We began with a 69-residue minibinder whose two helices lay against a peptidase S49 domain-containing protein from Dysgonomonas.

The target: MNPYTQLVSILSSPSARFYCNEAEIVSALVSVMKFIDVAHVTEEQFPSYKTQVASIFGVVNPITQEKEIHVTTDYASQEVTPGSLAYYPIMGMILSDSRWWFSSKQFVKDLQAAEANPMVNAHFLHIKSGGGEAWYMDRVAETLQSLKKPIYSFVEKVAASAAYYIGVHGATIKASTQNDLIGSIGTLIDSLNFMPYFEKLGIERIREVATKSDLKNKKYEDLYNGKPEQFIREELDPLQQQFEAAVRAARPQLNDLPDDDPVFRGESYYASPPAIDNKLIDGLTTFEEALYEADTMGKEWAQLQRNRKSLMSYI

The starting design: SKELWKEFRKLLKELEELEKILIKMINEFHKIGYGNVDPEEWEEFKSYRKRFMKIFFEMSEIIDEIASE

Here is the predicted structure of the unmutated complex.
Amino acid sequence: MNPYTQLVSILSSPSARFYCNEAEIVSALVSVMKFIDVAHVTEEQFPSYKTQVASIFGVVNPITQEKEIHVTTDYASQEVTPGSLAYYPIMGMILSDSRWWFSSKQFVKDLQAAEANPMVNAHFLHIKSGGGEAWYMDRVAETLQSLKKPIYSFVEKVAASAAYYIGVHGATIKASTQNDLIGSIGTLIDSLNFMPYFEKLGIERIREVATKSDLKNKKYEDLYNGKPEQFIREELDPLQQQFEAAVRAARPQLNDLPDDDPVFRGESYYASPPAIDNKLIDGLTTFEEALYEADTMGKEWAQLQRNRKSLMSYI
Amino acid sequence: SKELWKEFRKLLKELEELEKILIKMINEFHKIGYGNVDPEEWEEFKSYRKRFMKIFFEMSEIIDEIASE
Repeated sequence: MNPYTQLVSILSSPSARFYCNEAEIVSALVSVMKFIDVAHVTEEQFPSYKTQVASIFGVVNPITQEKEIHVTTDYASQEVTPGSLAYYPIMGMILSDSRWWFSSKQFVKDLQAAEANPMVNAHFLHIKSGGGEAWYMDRVAETLQSLKKPIYSFVEKVAASAAYYIGVHGATIKASTQNDLIGSIGTLIDSLNFMPYFEKLGIERIREVATKSDLKNKKYEDLYNGKPEQFIREELDPLQQQFEAAVRAARPQLNDLPDDDPVFRGESYYASPPAIDNKLIDGLTTFEEALYEADTMGKEWAQLQRNRKSLMSYI
Repeated sequence: SKELWKEFRKLLKELEELEKILIKMINEFHKIGYGNVDPEEWEEFKSYRKRFMKIFFEMSEIIDEIASE
């Protein structure tokens, strides 16, 4: 399997549900075609997401060391500097389980490893994503809600849909520019509908079910035949409710908004003024200032733990 | 074959140009709200998306043809 066949398989299945901006899907499709062209020319494998993170870390680490701030992507290692920030690039398409794309399942494991690591003071989320697969996001949210170490969310260019679902758990969430795209709290199925392509090739779809299996995939069949009501009610609306509930729980500032506010109807916002005005984010910052703020947060948390231990030893 | 890869690269350039157009339009729709999108602009968007998918599938056919060699 490769990143092309994995992405096409997921997007060609109408059963896949998404917290995703359409621009992210378009970009992912172009990226896999670029990979195929490069692999042919250079004979290179498409890099795993872990390899992509290592490349990003190679650019980031000199900046952090100039500021005397320590970051790590080796989440479980105790060979890192005490007081390190766990650094999580959340870039591009989000899938539930992938070697080549950001993986929600791996993210949960990494968060848990960093949380248990005595060398790590805080979680730093570097978000540049339009979202992705809805599956497993409830487990991601549950994990983020369980963390005791502080979470800082820094947005570069976009935190939409599943990416905002993750980023909203930051004690602070800030964007890099006024034109960053924020929100898209919405649920969709984005079928790029491969059936017209297959029909153009003369490939006929033959679909039969056993007599007692008359309901097998019926709501998908109805969806593609222009009868979407059961699919919307039974598949999309529960995922929407889960998303809205998780966002409101993580960011109580949003509870003043009515249930029918455009924020909760899938609307997107430029970071400043509208995302700030709607309280979707806390403000604008730079990457370097975000690192400083996160480092300060982590040091304050670590001091509270030392104070707690000191008090307990006295009592 | 060299000829299949030449065609693939030609289509990739077109796909990248359509990507830029589509992302620009999507970002505009998010700025103004999807409910406020002019119907003519929406039809234009659907036309670009349809053309993007057509090129993507043509490229997929070339991949299949190369793999069958």

Every structure and outcome here was computed rather than measured, with the effect of each change inferred from a predicted interface.

The binder's first helix followed the target from Asn21 to His40, with the binder's Arg9 and Glu16 forming salt bridges to the target's Asp37 and Lys34. The second helix placed phenylalanines against the target's Val26, Leu29, Phe194 and Tyr197, among others. Hydrophobic side chains from both helices converged on the target's Met33.

## Step 1: Three replacements

The predicted outcome of Trp5→Met, Phe56→Val and Ser60→Val was a large loss of binding. Trp5 had rested on the target's Ile36 and hydrogen-bonded to its His40, and methionine did neither. Val56 only grazed a hydrophobic patch that phenylalanine had covered, while Val60 traded a hydrogen bond to the target's Tyr4 for contact with its Val8. Any of these could have mattered. The starting sequence remained our working design.

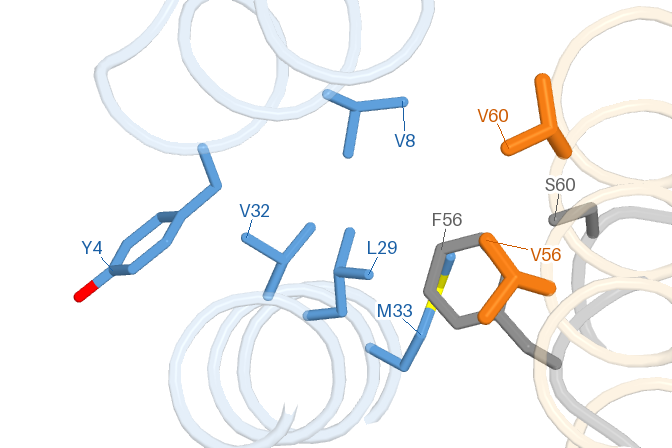
Phe56→Val and Ser60→Val, with old side chains gray, new ones orange, and target residues including Tyr4, Val8 and Met33 blue. Here and below, any dashes link polar atoms that lie close in one sampled model; the text goes by what most predictions agree on, which may be fewer bonds.

## Step 2: Across both helices

For the Leu12→Phe, Ile23→Arg and Phe57→Leu variant, predicted affinity declined sharply. It could not be placed reliably, so we had only the old contacts to reason from. A ring may have crowded the target's Met33 and Lys34, where Leu12 had fitted, or arginine may have suited its small, nonpolar Ala23 poorly.

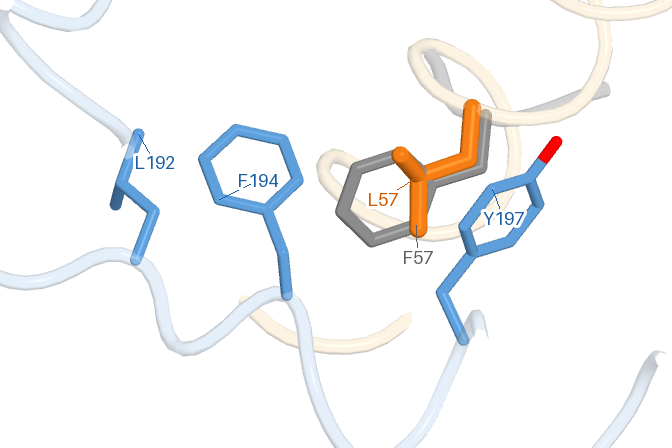
Phe57→Leu, overlaid on the earlier pose beside the target's Leu192, Phe194 and Tyr197.

## Step 3: First helix and loop

Relative to the working design, Glu19→Tyr, Ile26→Val and Tyr34→Trp seemed, in the prediction, to strongly disfavor complex formation. Glu19 had lain across the target's Val26 and Val30 and hydrogen-bonded to its Ser27. Ile26 had covered the target's Glu22 and Ala23, while Tyr34 hardly reached the surface. No dependable arrangement emerged to show which change hurt.

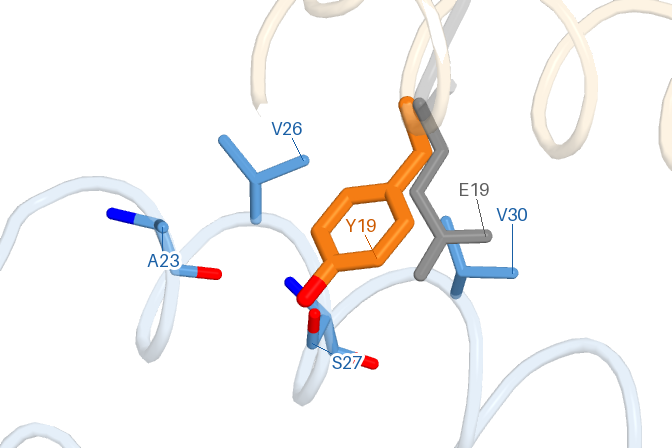
Glu19→Tyr, superimposed on the earlier pose near the target's Val26, Ser27 and Val30.

## Step 4: Position 61

The computed outcome of Glu61→Leu was a large loss of binding. Glutamate had only brushed the target's Leu201, whereas leucine settled against its Tyr197. Elsewhere, though, the binder's Trp5 lost its hydrogen bond to the target's His40, and packing against the target's Asn21 disappeared. The new hydrophobic contact may have come at the expense of the wider fit.

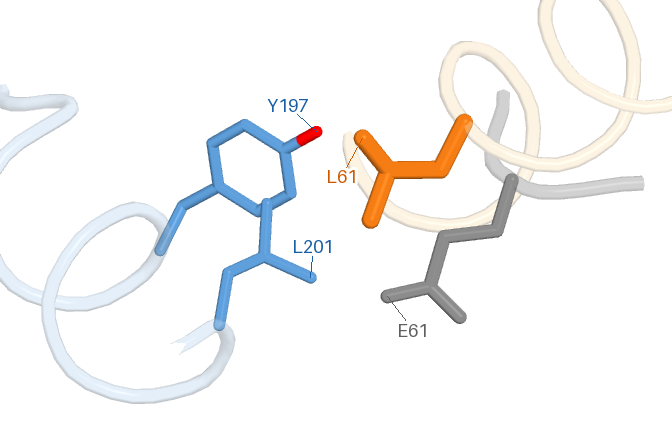
Glu61→Leu beside the target's Tyr197 and Leu201.

## Step 5: Position 19

For the Glu19→Ile variant, predicted affinity fell steeply, and the binder's placement became uncertain. Glutamate probably did two jobs here, laying its carbon stem on the target's valines while its tip bonded to the target's Ser27. Neither isoleucine nor the earlier tyrosine offered that flexible stem and carboxylate.

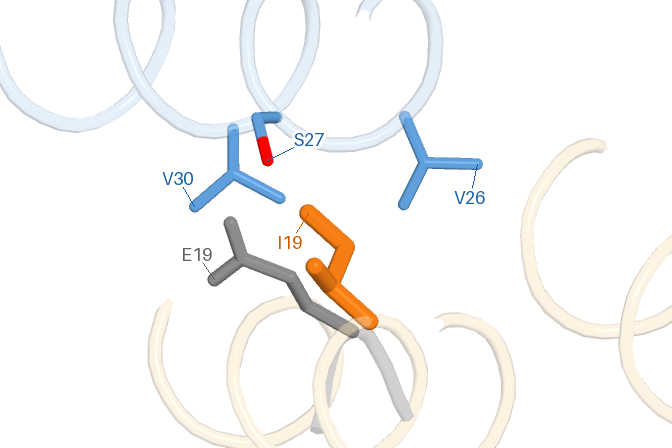
Glu19→Ile, overlaid on the earlier pose with the target's Val26, Ser27 and Val30.

## Step 6: Position 63

Relative to the working design, Ile63→Tyr was predicted to strongly favor complex formation. Isoleucine had touched the target's Met33 and Ile36. Tyrosine kept the Ile36 contact and reached the target's Tyr4, suggesting that a longer, flatter side chain covered this end of the site better. This variant became the working design.

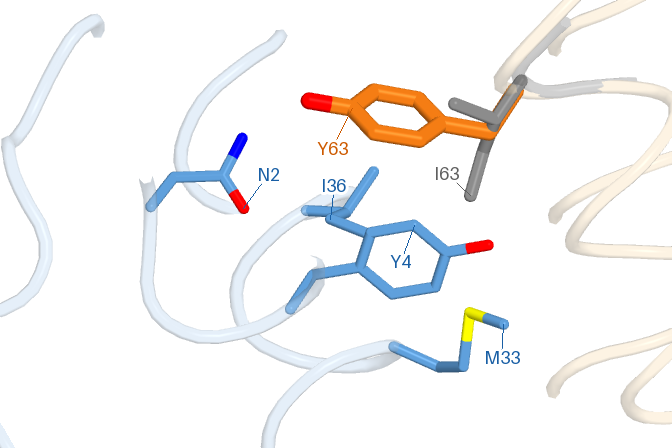
Ile63→Tyr among the target's Tyr4, Met33 and Ile36.

## Step 7: Positions 30, 31 and 53

The modelled outcome of His30→Ser, Lys31→Arg and Met53→Phe was no real change in binding. Serine stayed against the target's Ser268 but gave up histidine's contacts with its Asn21 and Leu181. Arginine lay on the target's Tyr270, as lysine had, and Phe53 lost methionine's contact with the target's Phe194. The effects may have been small or cancelled out, and the variant was not kept.

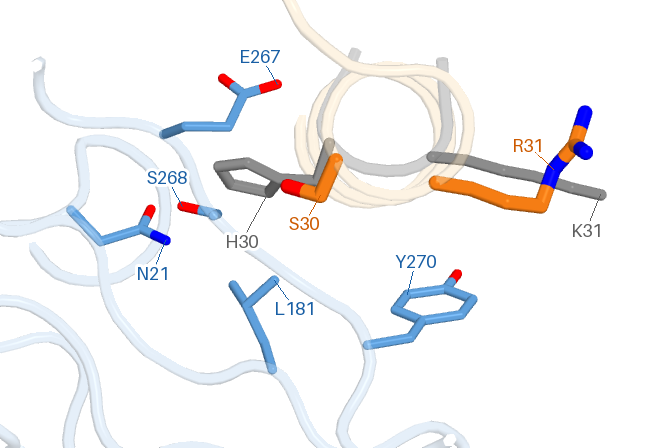
His30→Ser and Lys31→Arg near the target's Asn21, Ser268 and Tyr270.

## Step 8: Positions 23, 30 and 31

For the Ile23→Val, His30→Ser and Lys31→Arg variant, predicted affinity improved. Val23 and Arg31 preserved the contacts with the target's Ala23 and Tyr270. Ser30 now hydrogen-bonded to the target's Ser268, including backbone to backbone, and the binder's Asn27 met the target's Leu181. Smaller side chains perhaps let the helix sit closer, but this variant differed from the previous one at both 23 and 53, so no single change earned the credit. All three joined Tyr63 in the working design.

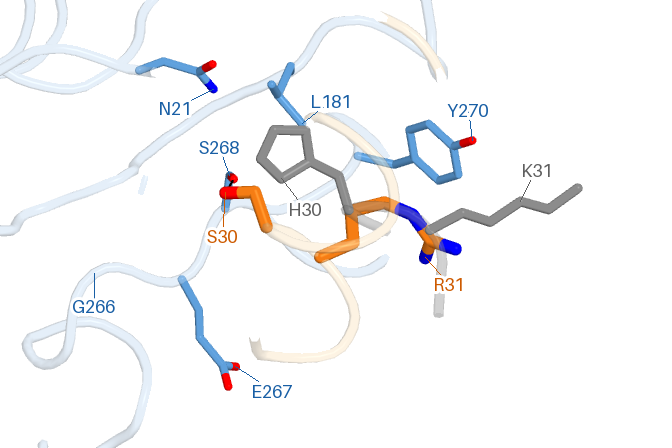
His30→Ser and Lys31→Arg with the target's Leu181, Ser268 and Tyr270.

## Step 9: Loop and second helix

Against this new working design, Asn36→Lys, Phe45→Tyr and Met53→Phe were predicted to strongly disfavor complex formation. Position 36 made no lasting contact either way, and Tyr45 gained a hydrogen bond to the target's Glu22. However, Phe53 left the target's Phe194 and Tyr197 for its Leu192, and the binder's Ser30 lost its bonds to the target's Ser268. Those losses plausibly outweighed the new bond.

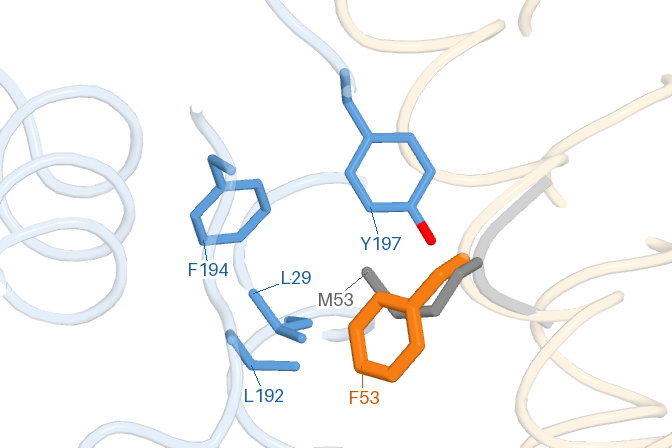
Met53→Phe among the target's Leu29, Leu192, Phe194 and Tyr197.

## Step 10: Position 57

The predicted outcome of Phe57→Val was essentially unchanged binding. Valine kept contact with the target's Tyr197 and Leu201, exchanging its Phe198 for Lys200. A smaller hydrophobic residue apparently sufficed, though the working design retained phenylalanine.

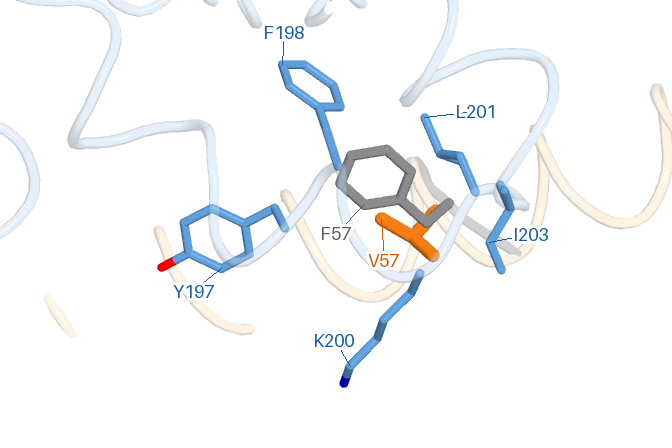
Phe57→Val beside the target's Tyr197, Phe198, Lys200 and Leu201.

## Step 11: Positions 35, 45 and 46

For the Gly35→Glu, Phe45→Tyr and Lys46→Met variant, computed affinity held steady. Glu35 approached a like charge, the target's Glu267, while Tyr45 and Met46 merely skimmed the surface. These positions had made little contact before, which may explain their tolerance. None of the changes was carried forward.

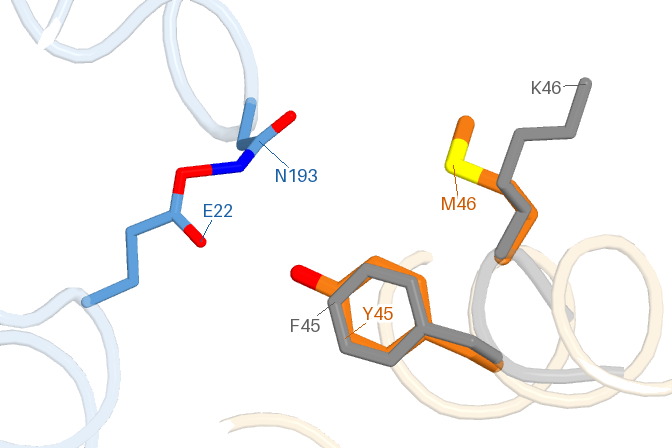
Phe45→Tyr and Lys46→Met with the target's Glu22 and Asn193.

## Step 12: Two rings and a charge

Relative to the working design, Leu22→Phe, Arg49→Glu and Phe57→Tyr were predicted to disfavor complex formation. Phe22 kept leucine's contact with the target's Val26, and Tyr57 found a hydrogen bond to the backbone of its Asn193. But Arg49 had formed a salt bridge with the target's Glu22, and glutamate put two negative charges together. That repulsion was a plausible cause, though it was not tested alone.

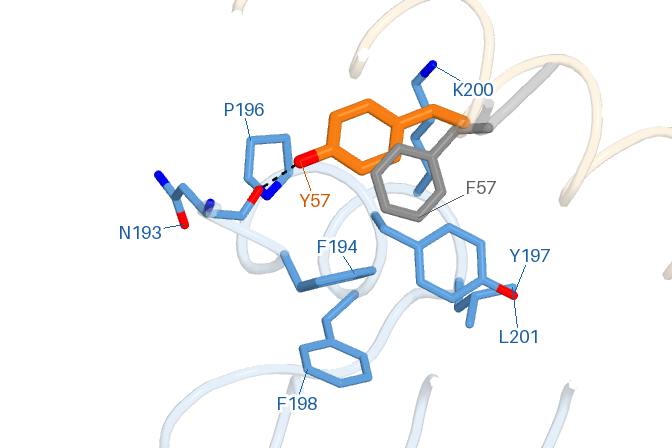
Phe57→Tyr near the target's Asn193, Phe194, Pro196 and Tyr197.

## Step 13: Three aromatic residues

The computed outcome of Trp5→Tyr, Leu12→Phe and Phe56→Tyr was a large loss of binding, with no trustworthy placement. Phe56 had nestled among the target's Tyr4, Val8, Leu29, Val32 and Met33, where burying a hydroxyl could be costly. Leu12→Phe had also accompanied the loss in step 2, but neither variant isolated it.

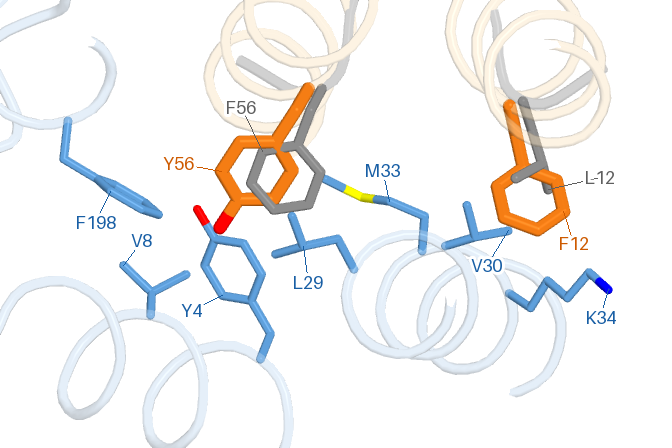
Phe56→Tyr and Leu12→Phe, laid over the earlier pose with the target's Val8, Leu29, Met33 and Lys34.

## Step 14: Along the second helix

For the Phe45→Met, Lys46→Ser and Tyr63→Met variant, predicted affinity dropped markedly. Positions 45 and 46 had scarcely engaged the target, and Met63 touched its Tyr4, Met33 and Ile36, where tyrosine by then touched only Ile36. Local contacts therefore did not explain the result. Farther away, the backbone bond to the target's Ser268 and packing on its Leu181 and Tyr270 vanished, suggesting that the binder had shifted.

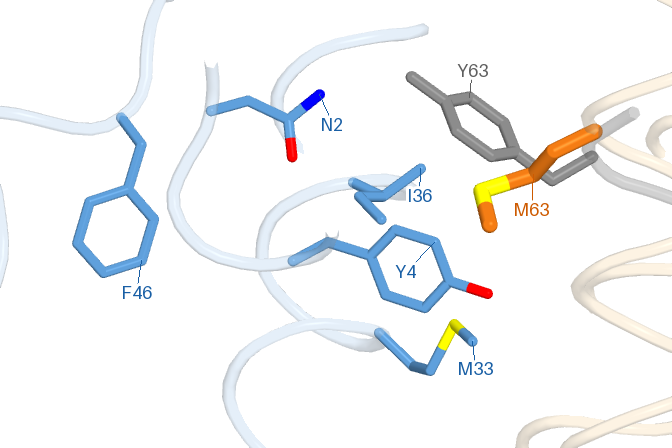
Tyr63→Met among the target's Tyr4, Met33 and Ile36.

## Step 15: Positions 8, 49 and 53

Relative to the working design, Phe8→Gly, Arg49→His and Met53→Pro seemed, as modelled, to strongly disfavor complex formation. The bound arrangement was unclear. The changes removed a ring from the target's Met33 and Ile36, a salt-bridging arginine from its Glu22, and a methionine from its Leu29 and Phe194. Glycine and proline may also have destabilized the binder's helices.

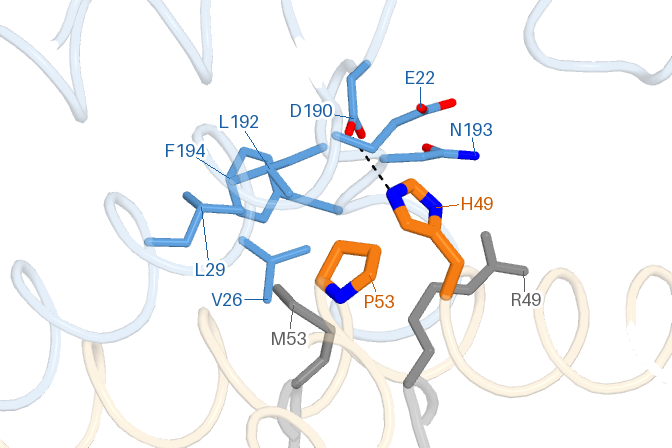
Arg49→His and Met53→Pro with the target's Glu22, Leu29 and Phe194.

## Step 16: Position 9

The predicted outcome of Arg9→Leu was a large loss of binding. Arginine had paired with the target's Asp37, whose charge leucine could not balance. The variant had no reliable placement, but a single change with this effect suggested that the salt bridge was an important anchor.

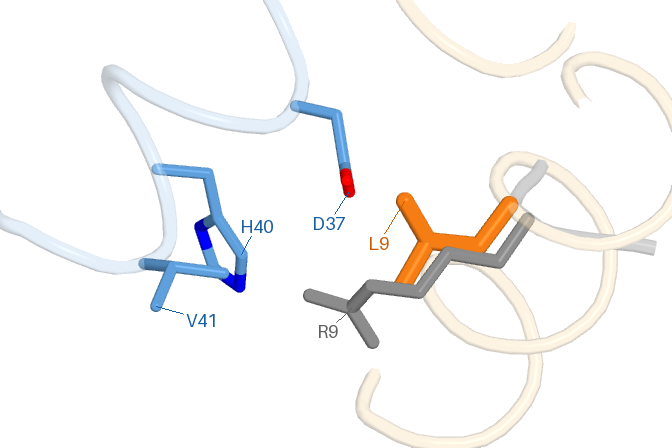
Arg9→Leu, superimposed on the earlier pose near the target's Asp37, His40 and Val41.

## What the predictions favored

The best design carried Ile23→Val, His30→Ser, Lys31→Arg and Ile63→Tyr. Its interface was modelled with confidence, and it was predicted to bind far better than the starting design.

Its sequence: SKELWKEFRKLLKELEELEKILVKMINEFSRIGYGNVDPEEWEEFKSYRKRFMKIFFEMSEIYDEIASE

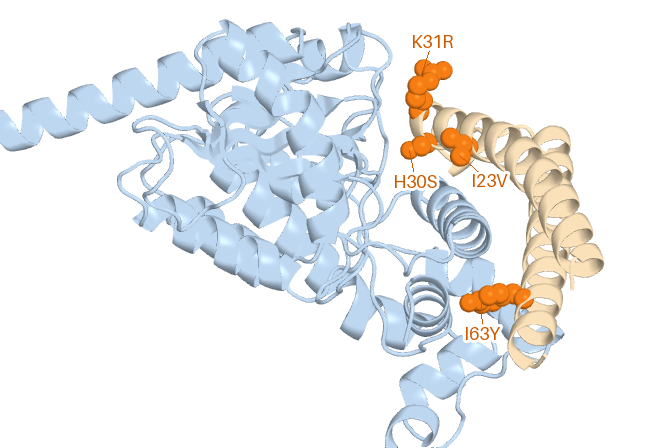
The final complex, with the target pale blue, the binder pale orange, and the changed side chains as orange spheres.

The predictions favored a hydrophobic face over the target's Val26, Leu29, Val30, Met33 and Ile36, built from the binder's Trp5, Phe8, Leu12, Leu15, Leu22, Phe52, Met53, Phe56 and Met59. Extending it with tyrosine at 63 gave the clearest gain from a single change, while position 57 accepted phenylalanine or valine.

Around that face, they favored matched polar partners, above all arginine at 9 for the target's Asp37 and glutamate at 19 for its Ser27. The binder's Glu16 and Arg49 supplied further salt bridges, though neither was tested alone. Serine at 30, bonded to the target's Ser268, was favored in combination with Val23 and Arg31.

They argued against replacing the binder's charged residues at 9, 19 or 61 with the hydrophobic ones tried. Less directly, they warned against shrinking the aromatic anchors at 5, 8 and 56, enlarging Leu12, facing the target's Glu22 with an acid, or putting glycine or proline in the helices. Several variants gained a contact and still fared worse, so what the predictions favored was a fit that held along the whole interface.